Tuning a nanobody against a bacterial YCII-related protein

The target, a bacterial YCII-related domain-containing protein: METTHVLYLATPPRPSFYMDATPEEYAVIEQHFAFLDGLRQQGKLVLAGPALDGAFGVAILKITDLDEARTIVATDPAVVTGLFTPSLHPLSLGPVTP

The starting nanobody (VHH): QVQLVESGGGLVQAGDSLRLSCAASGRIPVLDSVGWFRQAPGKERERVASISMMTGSTDYADSVKGRFTISRDNAKRTLYLQMNTLKPEDTAVYYCAALSVLGLWYWGQGTQVTVSS

In silico complex, binder last:
Amino acid sequence: METTHVLYLATPPRPSFYMDATPEEYAVIEQHFAFLDGLRQQGKLVLAGPALDGAFGVAILKITDLDEARTIVATDPAVVTGLFTPSLHPLSLGPVTP
Amino acid sequence: QVQLVESGGGLVQAGDSLRLSCAASGRIPVLDSVGWFRQAPGKERERVASISMMTGSTDYADSVKGRFTISRDNAKRTLYLQMNTLKPEDTAVYYCAALSVLGLWYWGQGTQVTVSS
């Protein structure tokens, strides 16, 4: 099975983060959103969103080279500042259309 | 908890323009989208316009496309609705709304817009 995508799990500093981000943390999240939107515009982001229990955020990246994904995610402002702890996992996903 | 406060409503004549503002204060949760809803007497509350927080993409109800423009000012934490070419059918209480990434809705108190013939 070849890598078709990379799972980017972003662990926030605490489970309550999405409800109680400080103004400084919120500013980093806005930069994180701009980072994700940049990937979307490049065709590299399939979907993104938080786990509703606050455990982590999910981004599915349309990137087949794990080293490329590591390099890109290292530039995420949320990772650079230490707000999110990244975890990357290569995936083999198939088509969902007939 | 976030508090949303609308302003800029009023009585205008058909064909006039009006700009609504919504200021956010308090601890703002991480938001998925922000927008404007309206409710006319005896009718269900309906979405008028929204902005995605991640993409900046806007969406409008068919009845207001081409006439209304939603925008926001990140520095001021303010959401706007520019309403042009107003019609009597636009008469409603207009609400600022925010949807958190966890699926929770936050609402302002509403501001009345009345458009006379």
């Amino acid at each position: 099975m070849e890598t078709t995508h990379v799972l980017y799990l972003a662990t926030p500093p605490r489970p309550s983060f999405y409800m109680d981000a400080t103004p400084e943390e919120y500013a980093v999240i806005e930069q994180h959103f701009a980072f994700l939107d940049g990937l979307r515009q490049q065709g590299k982001l399939v979907l993104a969103g938080p786990a509703l229990d606050g455990a982590f955020g999910v981004a599915i990246l349309k990137i087949t080279d794990l080293d490329e994904a590591r390099t890109i995610v290292a530039t995420d402002p949320a990772v650079v500042t230490g707000l999110f702890t990244p975890s990357l996992h290569p995936l083999s996903l198939g088509p969902v259309t007939p | 908890q976030v508090q949303l406060v609308e302003s800029g409503g009023g009585l205008v004549q058909a064909g006039d323009s009006l700009r609504l503002s919504c200021a956010a204060s308090g601890r703002i949760p991480v938001l998925d989208s922000v927008g404007w809803f309206r409710q006319a007497p005896g009718k269900e509350r309906e979405r008028v316009a929204s902005i995605s927080m991640m993409t900046g993409s806007t969406d409008y109800a068919d009845s207001v496309k081409g006439r209304f423009t939603i925008s926001r000012d990140n520095a001021k934490r303010t959401l706007y609705l520019q309403m042009n070419t107003l019609k009597p059918e636009d008469t409603a209480v207009y609400y600022c709304a925010a949807l958190s990434v966890l699926g929770l809705w936050y609402w302002g108190q509403g501001t009345q817009v009345t458009v006379s013939s």

Residues are numbered sequentially along each chain, not by an antibody scheme. All structures and binding outcomes here are computational predictions, and none comes from an assay.

The site spans the target's helical residues from Phe17 to Arg40, with intervening loops, and a patch around Pro50 and Leu52. The binder's CDR1 lies along target Tyr18 to Ala21 and Tyr26, CDR2 meets Phe33 to Arg40, and CDR3 covers Tyr18, Met19, Pro50 and Leu52. Each step mutates the parent sequence, meaning the best design so far, and is compared with it.

1. Following R27Y/L102S, the binder is predicted to bind far less tightly, and no reliable complex emerges. In the parent, binder Arg27 hydrogen-bonds to the backbone of target Asp20 and Ala21, while binder Leu102 rests against target Tyr18, Met19 and Leu52. Tyrosine lacks arginine's flexible hydrogen-bond donors and serine lacks leucine's nonpolar bulk, so either could be responsible.

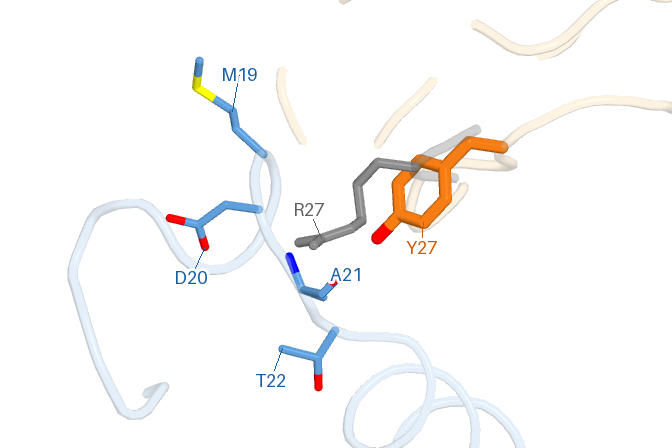
R27Y beside target Met19, Asp20, Ala21 and Thr22, with the old side chain gray, the new one orange and target residues blue. Each close-up shows one of several predicted models, with close polar atoms joined by dashes; the text counts only contacts that most of the models share.

2. For predicted binding, G56K is beneficial, and the variant becomes the parent sequence. Neither glycine nor lysine at this CDR2 position keeps a lasting hold on the target, and a salt bridge from binder Arg77 to target Glu30 disappears. These contacts do not explain the gain.

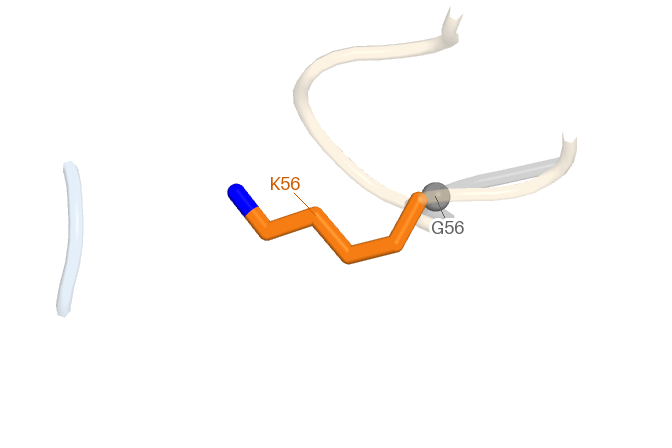
G56K, with no target residue near enough to draw.

3. Under L31N/Y106K, the modelled interface becomes much weaker, with no dependable binding geometry. Binder Leu31 in CDR1 hydrogen-bonds to target Tyr26 through its backbone, and Tyr106 in CDR3 only grazes target Met19. Their large side chains may support the loops in ways that the polar replacements cannot.

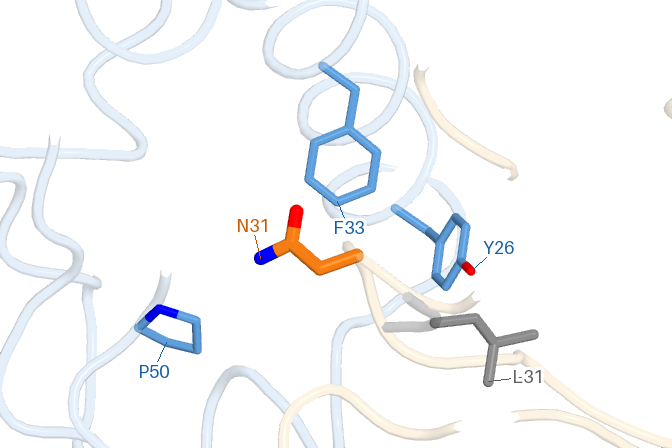
L31N overlaid on the parent's pose, near target Tyr26, Phe33 and Pro50.

4. With R27K/L31I/L102F/Y106V, expected binding drops sharply and the binder cannot be placed with confidence. Lysine may not reproduce Arg27's hydrogen bond to the target Asp20 backbone, and phenylalanine may crowd Leu102's place among target Tyr18, Met19, Pro50 and Leu52. Binder positions 31 and 106 change too, so the cause stays open.

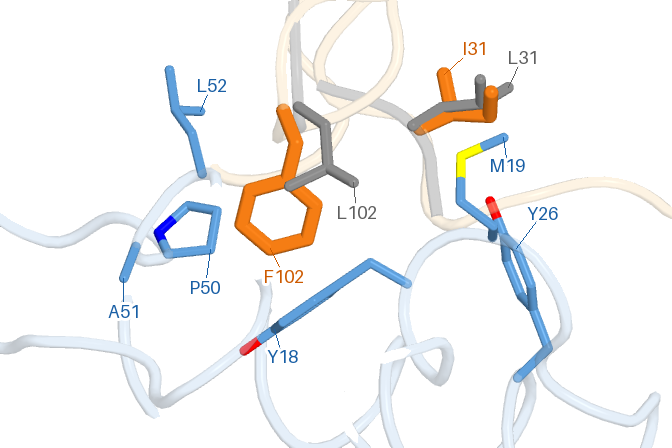
L102F and L31I overlaid on the parent's pose, near target Tyr18, Met19, Tyr26, Pro50 and Leu52.

5. For predicted binding, M53S is neutral, and the parent sequence stays. Serine in CDR2 still touches target Phe33, suggesting that methionine's length is unnecessary. Binder Met54 gains contact with target Asp37, while binder Val30 loses target Ile29.

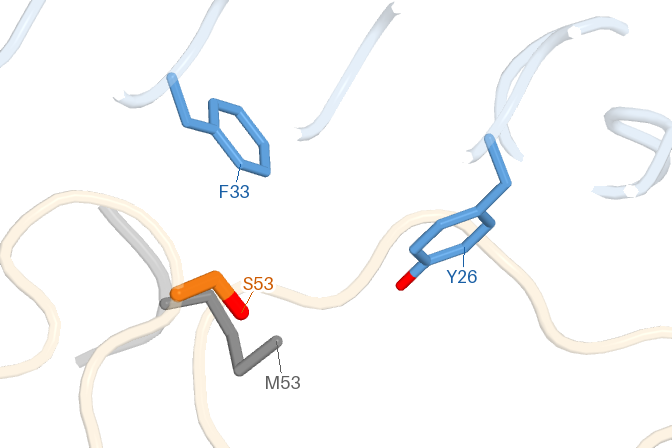
M53S beside target Tyr26 and Phe33.

6. Under V30I/M53R, the computed interface becomes far weaker. Binder Ile30 keeps valine's contacts and adds target Ala21 and Tyr26. Binder Arg53 stays against target Phe33, hydrogen-bonds to Tyr26 and forms a salt bridge with Glu30. These added contacts do not account for the loss, though confining a long, charged side chain beside aromatic rings may be costly.

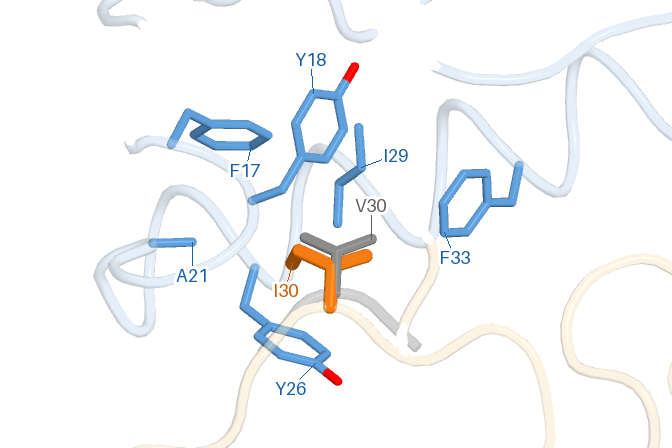
V30I among target Phe17, Tyr18, Ala21, Tyr26, Ile29 and Phe33.

7. Following I28L/L31Y/M53L/L102I, the binder is expected to bind less tightly. Binder Leu28 adds a backbone hydrogen bond with target Ala21, Tyr31 retains the one to target Tyr26, and Leu53 touches that ring as well as target Phe33. However, binder Ile102 loses target Tyr18 and Pro50, and binder Arg27 approaches the like-charged target Arg14. Either could contribute.

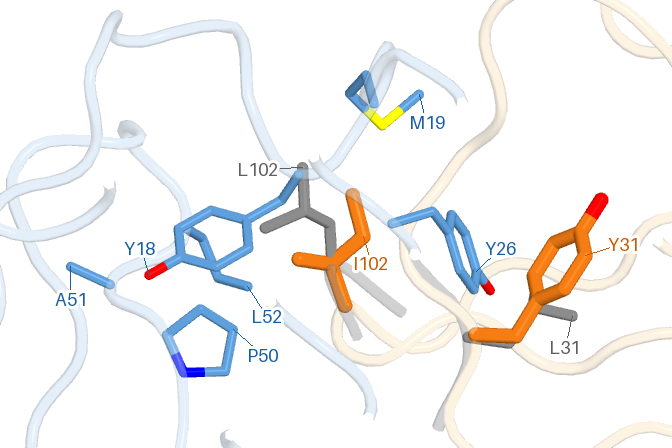
L102I and L31Y near target Tyr18, Met19, Tyr26, Pro50 and Leu52.

8. S57T is neutral for predicted binding and is not kept. Neither side chain at this CDR2 position engages the target consistently, so the extra methyl group probably has little to act on.

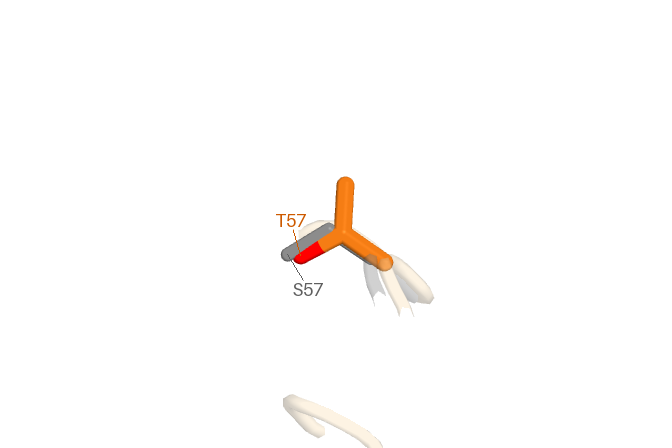
S57T, with no target residue within drawing range.

9. Under V30I/M53S, the modelled interface becomes stronger, giving a new parent sequence. Binder Ile30 preserves the backbone hydrogen bond with target Tyr18 and the contacts with Tyr18, Ile29 and Phe33, and extends to Ala21 and Tyr26. Binder Pro29 gains target Met19, and Met54 gains target Asp37. Since M53S alone is neutral, isoleucine's fuller fit in this nonpolar pocket probably supplies the gain. The comparison also points to Arg53 as the problem in step 6.

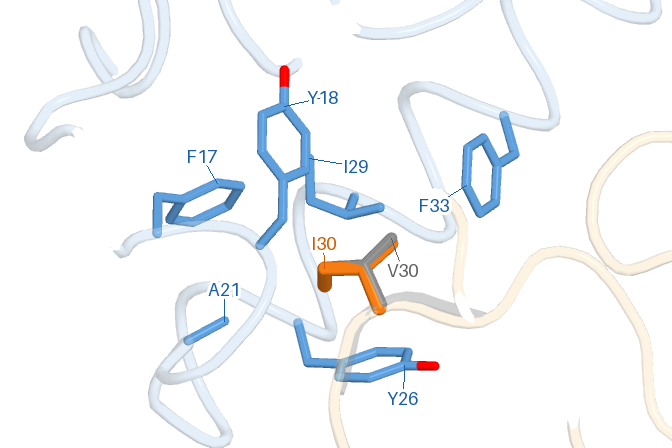
V30I surrounded by target Phe17, Tyr18, Ala21, Tyr26, Ile29 and Phe33.

10. Following I30W/M54H/T55N/L102H, the binder is predicted to bind far more weakly, without a trustworthy complex. Tryptophan may overfill the pocket that holds binder Ile30. The histidines bring polar rings where binder Met54 meets target Phe33 and Leu36 and where Leu102 meets target Tyr18 and Leu52. Thr55's fit against target Asp37 and Arg40 is also at stake, and these effects cannot be separated.

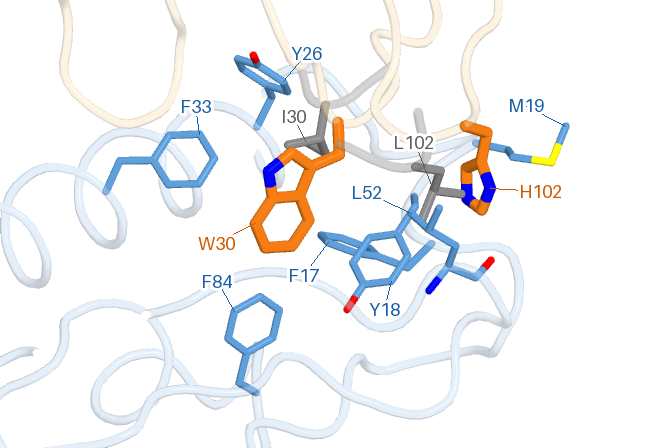
I30W and L102H near target Phe17, Tyr18, Met19, Tyr26, Phe33 and Leu52.

11. For predicted binding, T55K is strongly detrimental. Binder Thr55 sits against target Asp37 and Arg40, but lysine holds neither, and neighboring Met54 loses target Leu36 and Asp37. Lysine's length, or repulsion from Arg40, may push this part of CDR2 away despite the nearby acid.

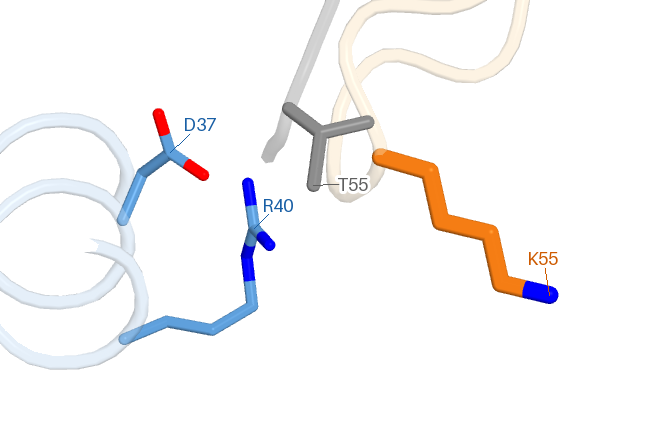
T55K beside target Asp37 and Arg40.

12. Under T55S/V101E, the computed interface becomes much weaker and its geometry uncertain. Serine removes a methyl group from binder Thr55, beside target Asp37 and Arg40. Glutamate puts a charge where binder Val101 lies against target Tyr18 and Pro50. Burying that charge seems the likelier cost, but neither mutation is tested alone.

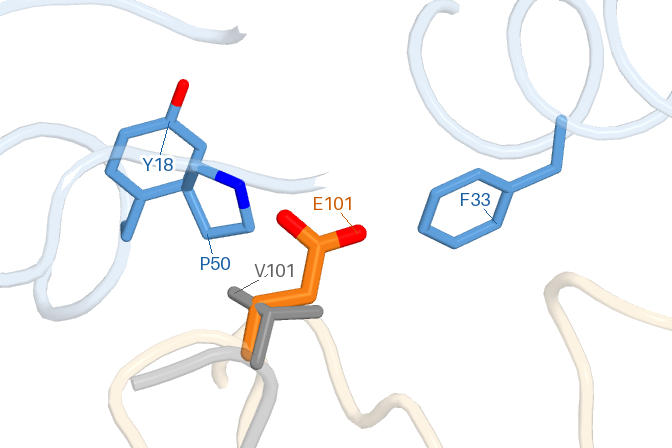
V101E overlaid on the parent's pose, near target Tyr18, Phe33 and Pro50.

13. Following L104E, the binder is expected to bind about as tightly as the parent sequence, which stays. Binder Leu104 in CDR3 leans on target Met19, whereas glutamate only brushes it. This contact appears dispensable.

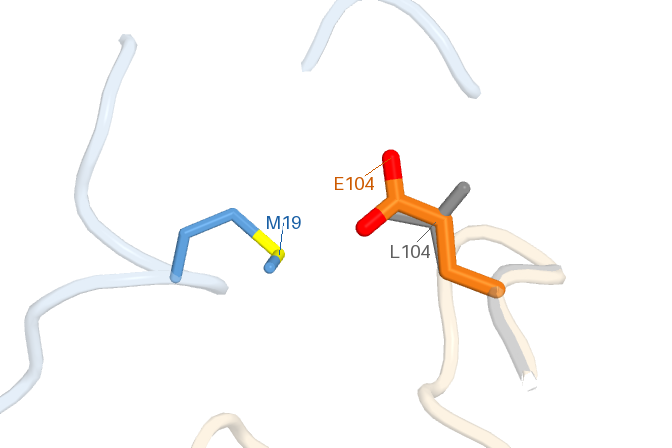
L104E beside target Met19.

14. For predicted binding, R27K/K56V/L102I/Y106N is highly detrimental, leaving no convincing complex. In the current parent, binder Lys56 forms a salt bridge with target Glu30, which valine cannot do. Binder Arg27's bond to the target Asp20 backbone, Leu102's nonpolar fit and Tyr106's light touch on target Met19 are all at risk too, so no single mutation can be blamed.

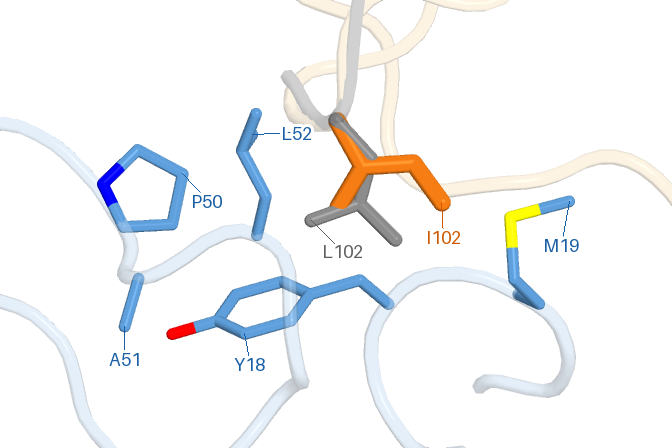
L102I near target Tyr18, Met19, Pro50, Ala51 and Leu52.

15. Under I30N, the modelled interface becomes far weaker, and the binder finds no well-defined position. Asparagine is close to isoleucine in size, but brings a polar amide into the pocket lined by target Tyr18, Ala21, Tyr26, Ile29 and Phe33. This lone mutation suggests that nonpolar character is essential here.

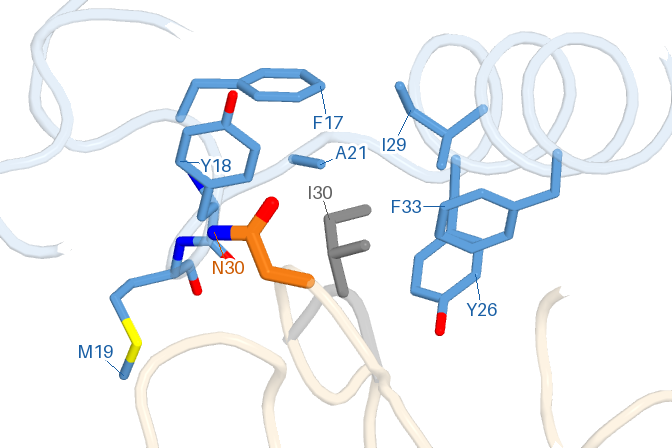
I30N overlaid on the parent's pose, among target Phe17, Tyr18, Ala21, Tyr26, Ile29 and Phe33.

16. Following K56T/T58A/G103R/L104E, the binder is predicted to bind more tightly and becomes the parent sequence. Binder Thr56 gives up the salt bridge with target Glu30, Glu104 leaves target Met19, and Thr55 loses target Arg40. Binder position 58 remains out of contact, and Arg103 just reaches target Leu52. The contacts offer no clear explanation, and no individual mutation earns the credit.

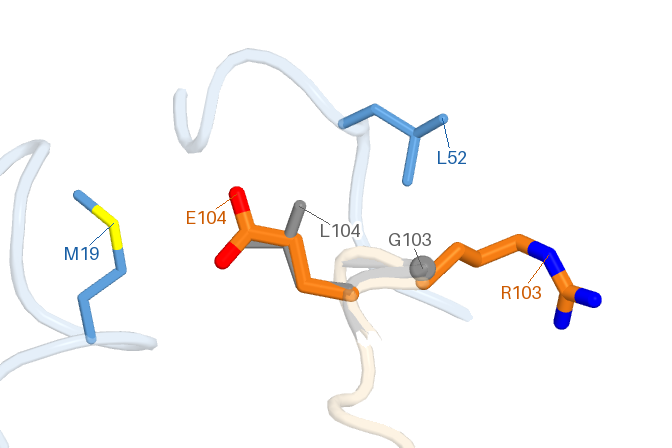
L104E and G103R near target Met19 and Leu52.

17. For predicted binding, L31Y/T55F is detrimental. Binder Tyr31 keeps its backbone hydrogen bond to target Tyr26, but binder Pro29 loses its own. Binder Phe55 lies against target Arg40 instead of Asp37. Either bulky ring may shift its loop, and L31Y also features in the loss at step 7.

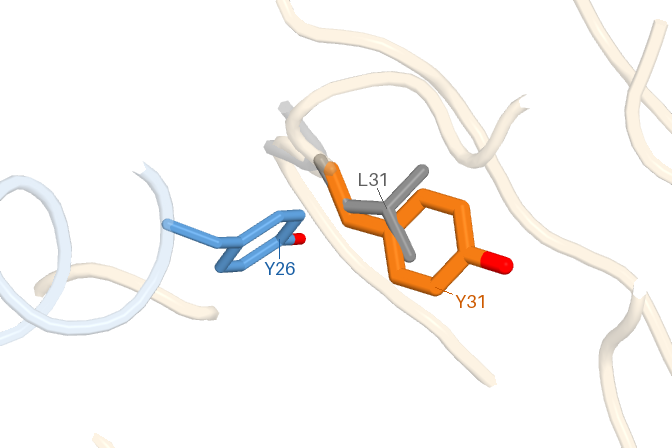
L31Y beside target Tyr26.

18. Under P29I/V101F, the computed interface becomes much weaker. Binder Ile29 still meets target Met19, and Phe101 adds target Phe33 to Tyr18 and Pro50. Binder Ile28 gains target Ala21 and Pro23, yet binder positions 29 and 31 lose their backbone hydrogen bonds to target Tyr26, and Met54 loses target Leu36. Losing proline's rigidity or adding a large ring may unseat the loops.

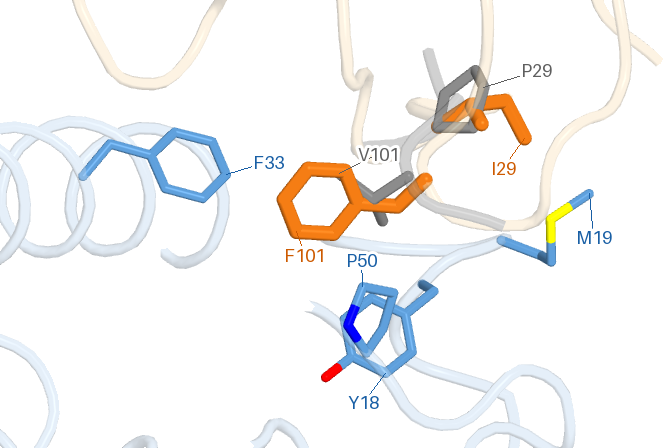
V101F and P29I near target Tyr18, Met19, Phe33 and Pro50.

The best design comes from step 16 and differs from the start by V30I/M53S/G56T/T58A/G103R/L104E. It is predicted to bind far better than the starting nanobody, with a confidently modelled interface.

Its sequence: QVQLVESGGGLVQAGDSLRLSCAASGRIPILDSVGWFRQAPGKERERVASISSMTTSADYADSVKGRFTISRDNAKRTLYLQMNTLKPEDTAVYYCAALSVLREWYWGQGTQVTVSS

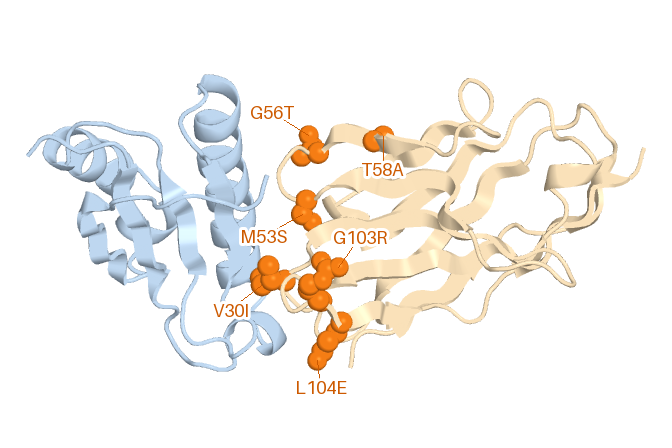
The whole final complex, with the target pale blue, the binder pale orange and side chains that differ from the start as orange spheres.

Against this target, the predictions favor closely fitting nonpolar side chains, supported by backbone hydrogen bonds. Binder position 30 is best served by isoleucine, which fills the pocket formed by target Phe17, Tyr18, Ala21, Tyr26, Ile29 and Phe33. Around it, binder Arg27 bonds to the backbone of target Asp20 and Ala21, Ile28 lies against target Tyr26, and the backbones of Pro29 and Leu31 bond to that tyrosine. In CDR2, a small serine suffices at 53, Met54 covers target Phe33 and Leu36, and compact Thr55 suits target Asp37. In CDR3, Val101 and Leu102 cover the patch of target Tyr18, Met19, Pro50 and Leu52. The case for keeping binder residues 27 to 29, 31, 54, 101 and 102 rests on combined mutations, so it is less certain.

The predictions leave room for change at binder positions 56 to 58, 103 and 104. They disfavor a polar residue at 30 and lysine at 55, and probably also arginine at 53 and charge or extra bulk at 101. Added contacts, even salt bridges, are not enough by themselves to improve predicted binding.